# Mutations in an antibody Fv directed at a Sinorhizobium NUDIX hydrolase domain

The target is a NUDIX hydrolase domain-containing protein from Sinorhizobium, possibly represented here by a single domain. The site comprises a glutamate-rich helix and neighbouring loops.

Target sequence: MSPDAQKVLIYATWRGSLLVFDEPDFPEIELQVPGGTIEPGESPEGAARREFFEETGLTLPDTATQFATRDFRYGKGDREICHRRHYFHVALEGEQRQT

Starting Fv sequence: VH: QVQLVQSGAEMKKPGASVKVSCKASGYTITKHNLHWVRQAPGQGLEWMGWINRKSGLTNYAQKFQDWVTMTRDTSINTAYMELRLRSDDTAVYYCARLVFTGSSPSFADWGQGTLVTVSS VL: DIQMTQSPSFLSASVGDRVTITCRASQGIDTYLAWYQQKPGKAPKLLIYAASKLARGVPSRFGGSGSGTEFTLTISSLQPEDFATYYCQQFYQAVSTFGPGTKVEIK

The predicted pose of the binder on its target:
């Protein structure tokens, strides 16, 4: 069965630290990595590049690699939601920060 | 189909603030980052900052960091740019939608511009 | 920050001429470059994205090329309605930097 949505998550590291964000409008949600929904007609790589640029202001380097795909299931209200997650990793070089 | 309609021209004195609105139609403002760009008379385009589509977090050009506030009201699909004005802030202020065509970003949609005149 | 320059700053040309405008970036920006046309009193209009791809509704006399640090906008046969200022903009970083513009006058 198809997932309800497909997502990308980007684990970007800089000098051993992971780039994360909070969600000010939803303070109960823990820190999150850049990511979001893959749009119709968009590849996982294209979505990763777009989401990373939109959230960080940085271009995802060509060295970024997808290292996993997992179906993630959770309850939301009285429904079970299935997201297919595409996980990317990139090591950022030391001088380009735009968050 | 996509339109960004901005509020009308303003005349202000130095030290006052202006709040320019940008009402979107044809898309939901939580789907695209929105940027603000200004243009002084006879001058080029100057990027001011952006508001993130999902989080509402902002990123401002250093020049504007203590002077501008970008906000939005998602219930009326409208973004705002508020600027505490100095005498050299006379310009046309534009909102622009960040669009990805394939994997390539651009400002495909612009508001019509709002002239803000600062005079003593 | 990435600095953008354009040349020439100003040009005057006749209807039918081929016009070339150059944009340079201070560092490599791959093909993350857009070109805009702006007429007096109007908002900028997207012409070219991804350095070379025409935006919807843009006449085929407009073309873009380049990658890395050097880019060109070409108008193959200048028309009277092409009187405008042309801007490049890099999208390698979201802190967007525009070129200073090239004003094109039609004789």

Numbering is sequential along each chain rather than following an antibody scheme. All structures, and all verdicts on whether binding rises, falls or holds, are computed rather than measured. Each design is built on and compared with the best so far, called the reference.

## Heavy-chain p.Phe100Tyr with light-chain p.Tyr92Gln + p.Gln93Met + p.Val95Ala

Predicted binding is far weaker, and the starting Fv remains the reference. Heavy-chain Phe100 originally rests against target Arg50, Phe53 and Glu54, and light-chain Tyr92 against target Thr59, while light-chain Gln93 and Val95 only graze the target. The new complex cannot be modelled reliably, and no single mutation can be blamed.

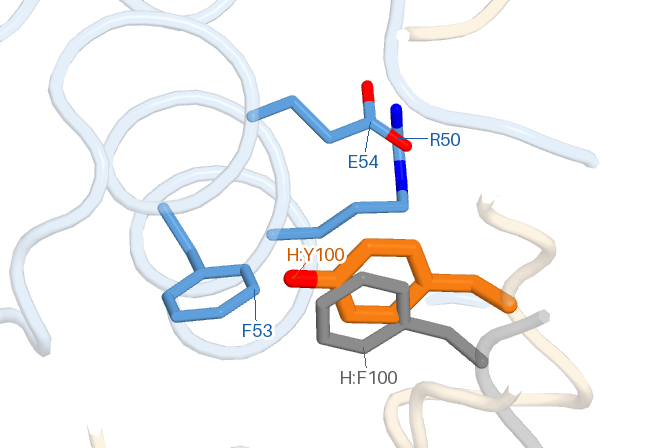
Heavy-chain p.Phe100Tyr beside target Arg50, Phe53 and Glu54, with the old side chain gray, the new one orange and the target blue. Each close-up shows one of several predicted models, with close polar atoms joined by dashes; only those that persist from model to model count as bonds in the text.

## Light-chain p.Gln93Asn + p.Val95Pro

This pair is expected to enhance affinity and is carried forward. Where light-chain Gln93 made marginal contact, the shorter Asn93 lies against target Leu58 and hydrogen-bonds to the Thr59 backbone. Light-chain Pro95 has no lasting contact but may stiffen CDR-L3. Nearby, light-chain Tyr92 gains a backbone bond to target Thr59, and Phe91 replaces Ala94 against target Phe53.

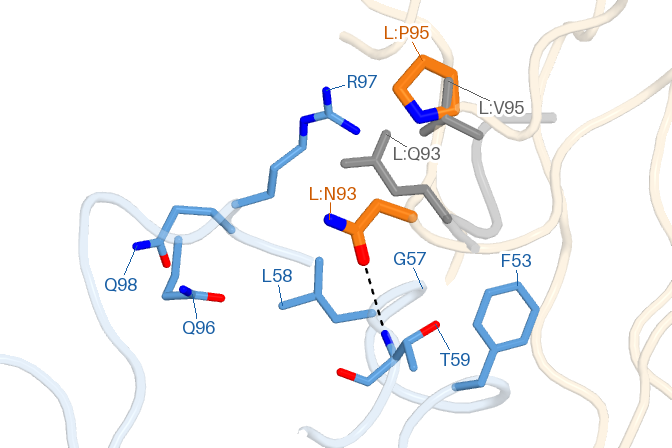
Light-chain p.Gln93Asn + p.Val95Pro near target Phe53, Gly57, Leu58, Thr59 and Gln98.

## Light-chain p.Asn93Thr

The design is inferior by the score and is set aside. Threonine touches target Gln98 but gives up asparagine's contacts with target Leu58 and Thr59, suggesting that the amide suits this stretch of backbone better than a branched hydroxyl side chain.

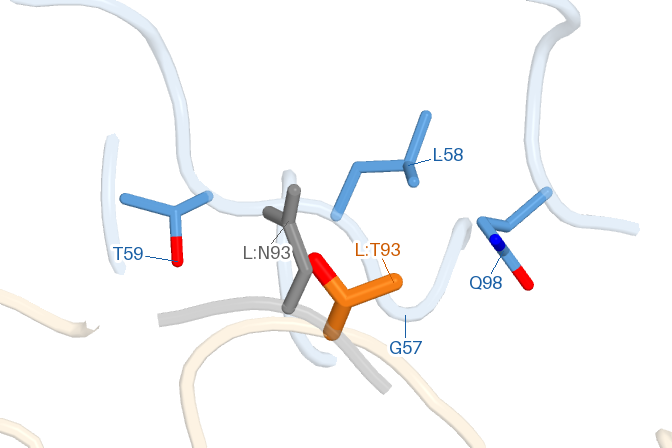
Light-chain p.Asn93Thr with target Gly57, Leu58, Thr59 and Gln98.

## Light-chain p.Phe91Tyr + p.Asn93Gly

A large drop in affinity is predicted, and the reference stands. No dependable complex emerges. Glycine removes the side chain that engaged target Leu58 and Thr59, while tyrosine adds a hydroxyl to the ring meeting target Phe53; either could be responsible.

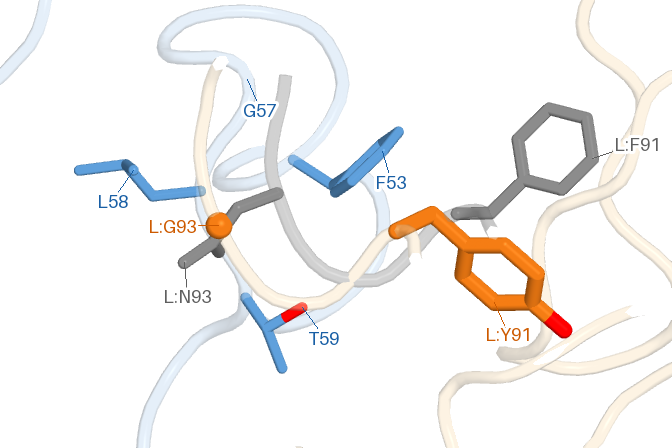
Light-chain p.Phe91Tyr + p.Asn93Gly near target Phe53, Gly57, Leu58 and Thr59.

## Heavy-chain p.Asn33Phe + p.Arg53Pro + p.Leu98Phe with light-chain p.Ala94Ile

Predicted binding is much weaker, so none of these mutations is kept. The Fv's placement becomes uncertain. Plausible costs include losing heavy-chain Arg53's salt bridges to target Glu51 and Glu54 and heavy-chain Asn33's bond to the Glu54 backbone. The other mutations add bulk beside target Phe53 and Gly57.

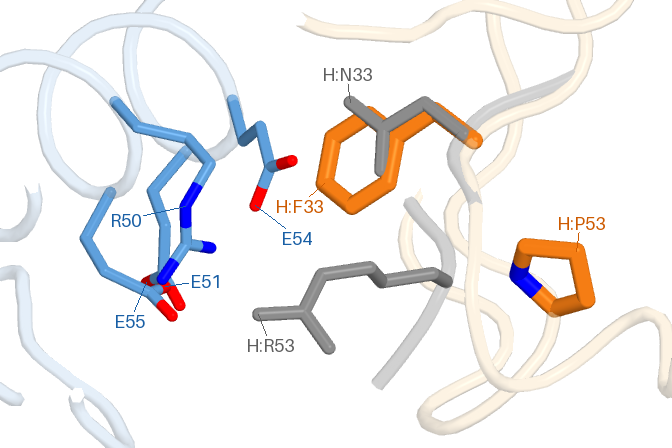
Heavy-chain p.Asn33Phe + p.Arg53Pro, laid onto the earlier design's pose, with target Arg50, Glu51, Glu54 and Glu55.

## Heavy-chain p.Arg53Tyr with light-chain p.Phe91Tyr

This design is far inferior by the score and is discarded. Its binding mode is unresolved. Tyrosine cannot reproduce arginine's salt bridges to target Glu51 and Glu54, which may outweigh any repulsion from target Arg50, but the accompanying light-chain mutation beside target Phe53 confounds that reading.

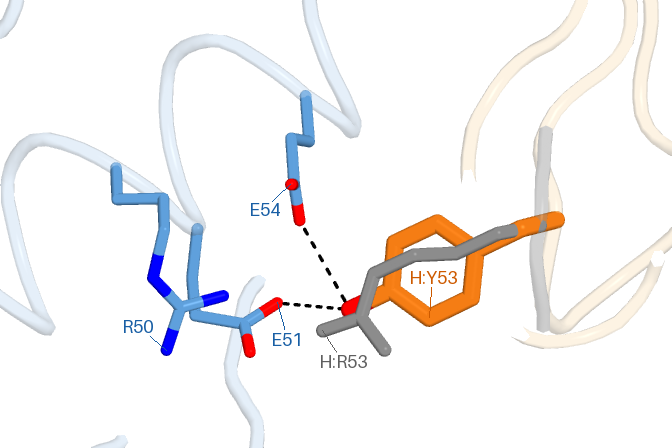
Heavy-chain p.Arg53Tyr facing target Arg50, Glu51 and Glu54.

## Heavy-chain p.Phe100Leu

This mutation alone is expected to reduce affinity sharply, leaving the reference unchanged. With leucine, the model finds no convincing arrangement. Phenylalanine's broad, flat ring spans target Arg50, Phe53 and Glu54, so shape probably matters here as well as hydrophobicity.

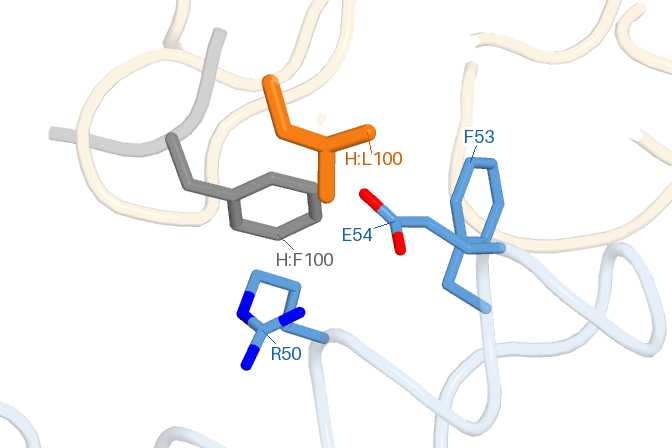
Heavy-chain p.Phe100Leu against target Arg50, Phe53 and Glu54.

## Heavy-chain p.Trp50Tyr with light-chain p.Tyr32Asn

Predicted binding is essentially unchanged, and the reference is retained. Heavy-chain Tyr50 trades tryptophan's contact with target Thr56 for hydrogen bonds to the backbone of target Glu54 and Gly57. Light-chain Asn32 loses tyrosine's contact with target Thr59. The effects may cancel, or each may be small.

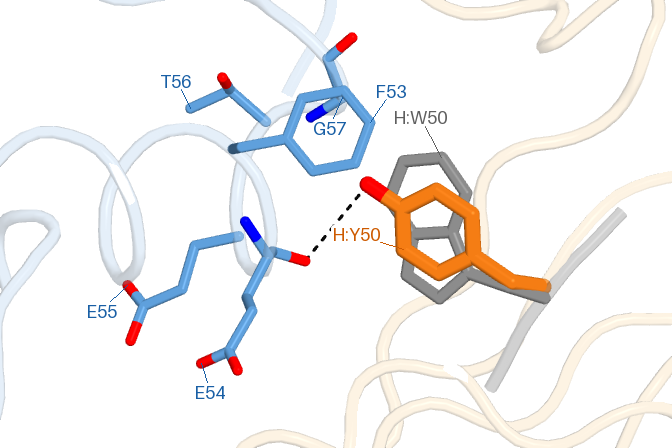
Heavy-chain p.Trp50Tyr beside the target segment from Phe53 to Gly57.

## Heavy-chain p.Asn52Tyr with light-chain p.Phe91Arg

Much weaker predicted binding rules this pair out, and no trustworthy complex is obtained. A bulky ring replaces the amide bonded to the target's Glu54 backbone, and a charge replaces the ring against target Phe53. Crowding or burial of that charge could each explain the loss.

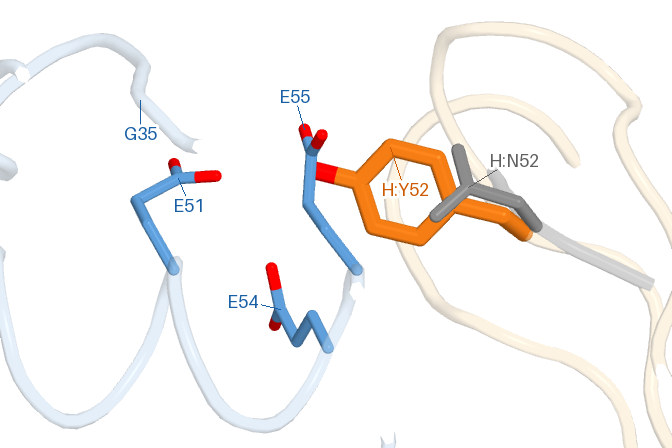
Heavy-chain p.Asn52Tyr, laid onto the earlier design's pose, near target Gly35, Glu51, Glu54 and Glu55.

## Heavy-chain p.Asn52Arg with light-chain p.Tyr92Thr

These mutations are expected to reduce affinity and are not adopted. Heavy-chain Arg52 moves the backbone hydrogen bond from target Glu54 to Glu55, without forming a salt bridge. Light-chain Thr92 keeps its backbone bonds to target Thr59 but lacks tyrosine's packing, and light-chain Asn93 loses contact with target Leu58. A looser CDR-L3 fit may contribute.

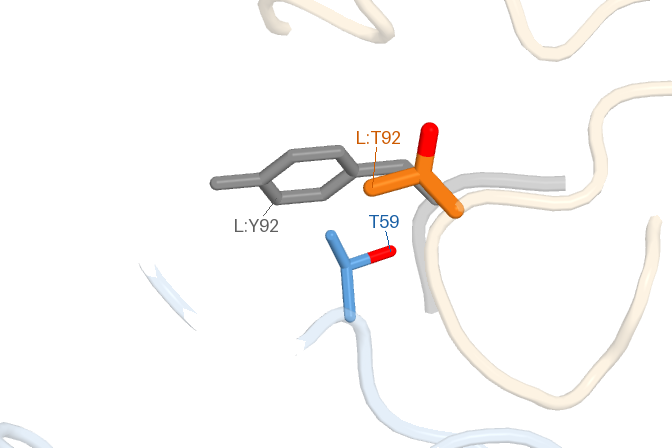
Light-chain p.Tyr92Thr beside target Thr59.

## Light-chain p.Ala94Lys

Predicted binding is stronger, and this design becomes the reference. Lysine preserves alanine's backbone hydrogen bond and packing with target Gly57, so the contacts do not explain the gain. Long-range attraction to the acidic site is one possibility.

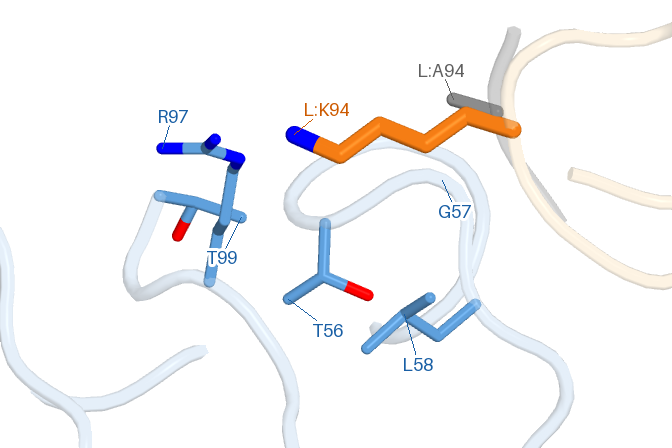
Light-chain p.Ala94Lys near target Thr56, Gly57, Leu58, Arg97 and Thr99.

## Light-chain p.Phe91Leu

The design is about equal by the score and does not displace the reference. Leucine only brushes target Phe53 and Thr59, whereas phenylalanine sat against Phe53. That aromatic contact therefore seems dispensable, at least when the replacement is nonpolar.

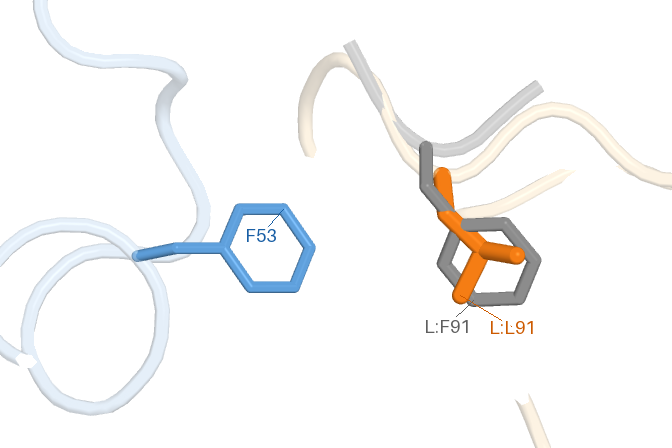
Light-chain p.Phe91Leu next to target Phe53.

## Heavy-chain p.Ser55Arg + p.Leu57Asn + p.Ser103Asp with light-chain p.Tyr32Arg

The combination is expected to enhance affinity and forms the new reference. Heavy-chain Ser55 scarcely reached the target, but Arg55 forms salt bridges with target Glu23 and Glu55, lies against Phe21, and hydrogen-bonds to Gln32 and the Val33 backbone. Heavy-chain Asn57 keeps leucine's contact with target Pro24 but not Phe21.

Heavy-chain Asp103 pairs with target Arg49 where serine made little contact, and light-chain Arg32 adds a hydrogen bond to the existing contact with target Thr59. Better charge complementarity is a likely explanation, although individual contributions are not separated.

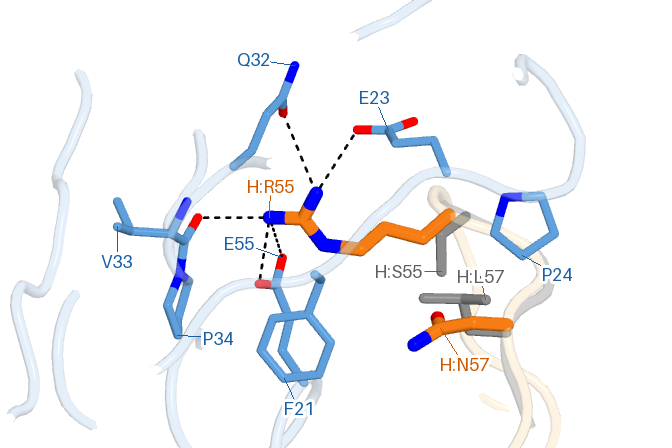
Heavy-chain p.Ser55Arg + p.Leu57Asn among target Phe21, Glu23, Pro24, Gln32, Val33 and Glu55.

## Heavy-chain p.Arg55Ser with light-chain p.Arg32Tyr

Predicted binding is weaker after these reversions, so both arginines stay. Heavy-chain Ser55 touches target Glu23 and makes a backbone bond to Asp25, but the salt bridges disappear. Light-chain Tyr32 only skims target Arg49 and Thr59. At least one arginine evidently helps, although the design cannot show which.

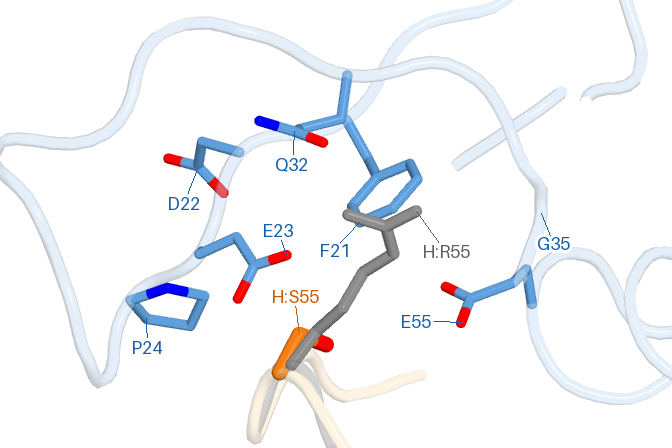
Heavy-chain p.Arg55Ser near target Phe21, Glu23, Gln32 and Glu55.

## Heavy-chain p.Asn33Trp + p.Asn57Val

The design is inferior by the score, and the reference holds. Heavy-chain Trp33 leans on target Glu54, but the hydrogen bonds from heavy-chain Asn33 and Asn52 to that residue's backbone are lost. Heavy-chain Val57 meets target Phe21 and Thr56 instead of Pro24. The hydrophobic contacts apparently fail to compensate for the polar ones.

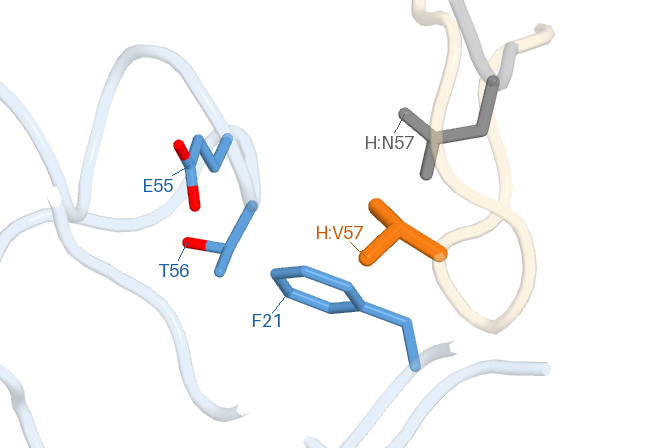
Heavy-chain p.Asn57Val, with the old binder laid onto the new pose, beside target Phe21, Glu55 and Thr56.

## The resulting Fv

The best design carries heavy-chain p.Ser55Arg + p.Leu57Asn + p.Ser103Asp and light-chain p.Tyr32Arg + p.Gln93Asn + p.Ala94Lys + p.Val95Pro. Its predicted binding is far stronger than that of the starting Fv, and its interface is modelled with moderate confidence.

Final sequence: VH: QVQLVQSGAEMKKPGASVKVSCKASGYTITKHNLHWVRQAPGQGLEWMGWINRKRGNTNYAQKFQDWVTMTRDTSINTAYMELRLRSDDTAVYYCARLVFTGDSPSFADWGQGTLVTVSS VL: DIQMTQSPSFLSASVGDRVTITCRASQGIDTRLAWYQQKPGKAPKLLIYAASKLARGVPSRFGGSGSGTEFTLTISSLQPEDFATYYCQQFYNKPSTFGPGTKVEIK

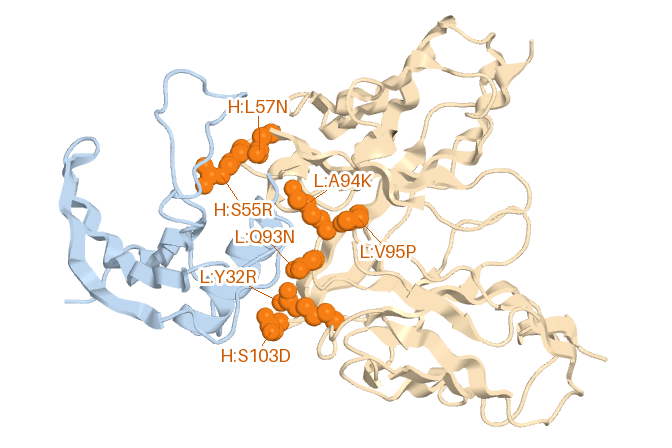
The final complex, with the target pale blue, the binder pale orange and side chains that differ from the start as orange spheres.

## What this target asks of a binder

The predictions favor an aromatic anchor surrounded by complementary charges. Heavy-chain Phe100 covers the helix around target Phe53, assisted by heavy-chain Leu98 and Pro105. Basic heavy-chain residues 53, 54 and 55 meet target Glu23, Glu51, Glu54 and Glu55, while acidic heavy-chain Asp103 faces target Arg49. Small amides at heavy-chain 33 and 52 bond to the target's Glu54 backbone.

Along target Gly57 to Thr59, the favored light-chain residues are Tyr92, Asn93 and Lys94, accompanied by Pro95 and Arg32. Light-chain 91 accepts phenylalanine or leucine.

The clearest mutations to avoid are leucine at heavy-chain 100 and threonine at light-chain 93, each unfavorable alone. Removing heavy-chain Arg53, enlarging heavy-chain 33 or 52, and placing tyrosine or arginine at light-chain 91 also accompany weaker predicted binding, but that evidence comes only from combinations.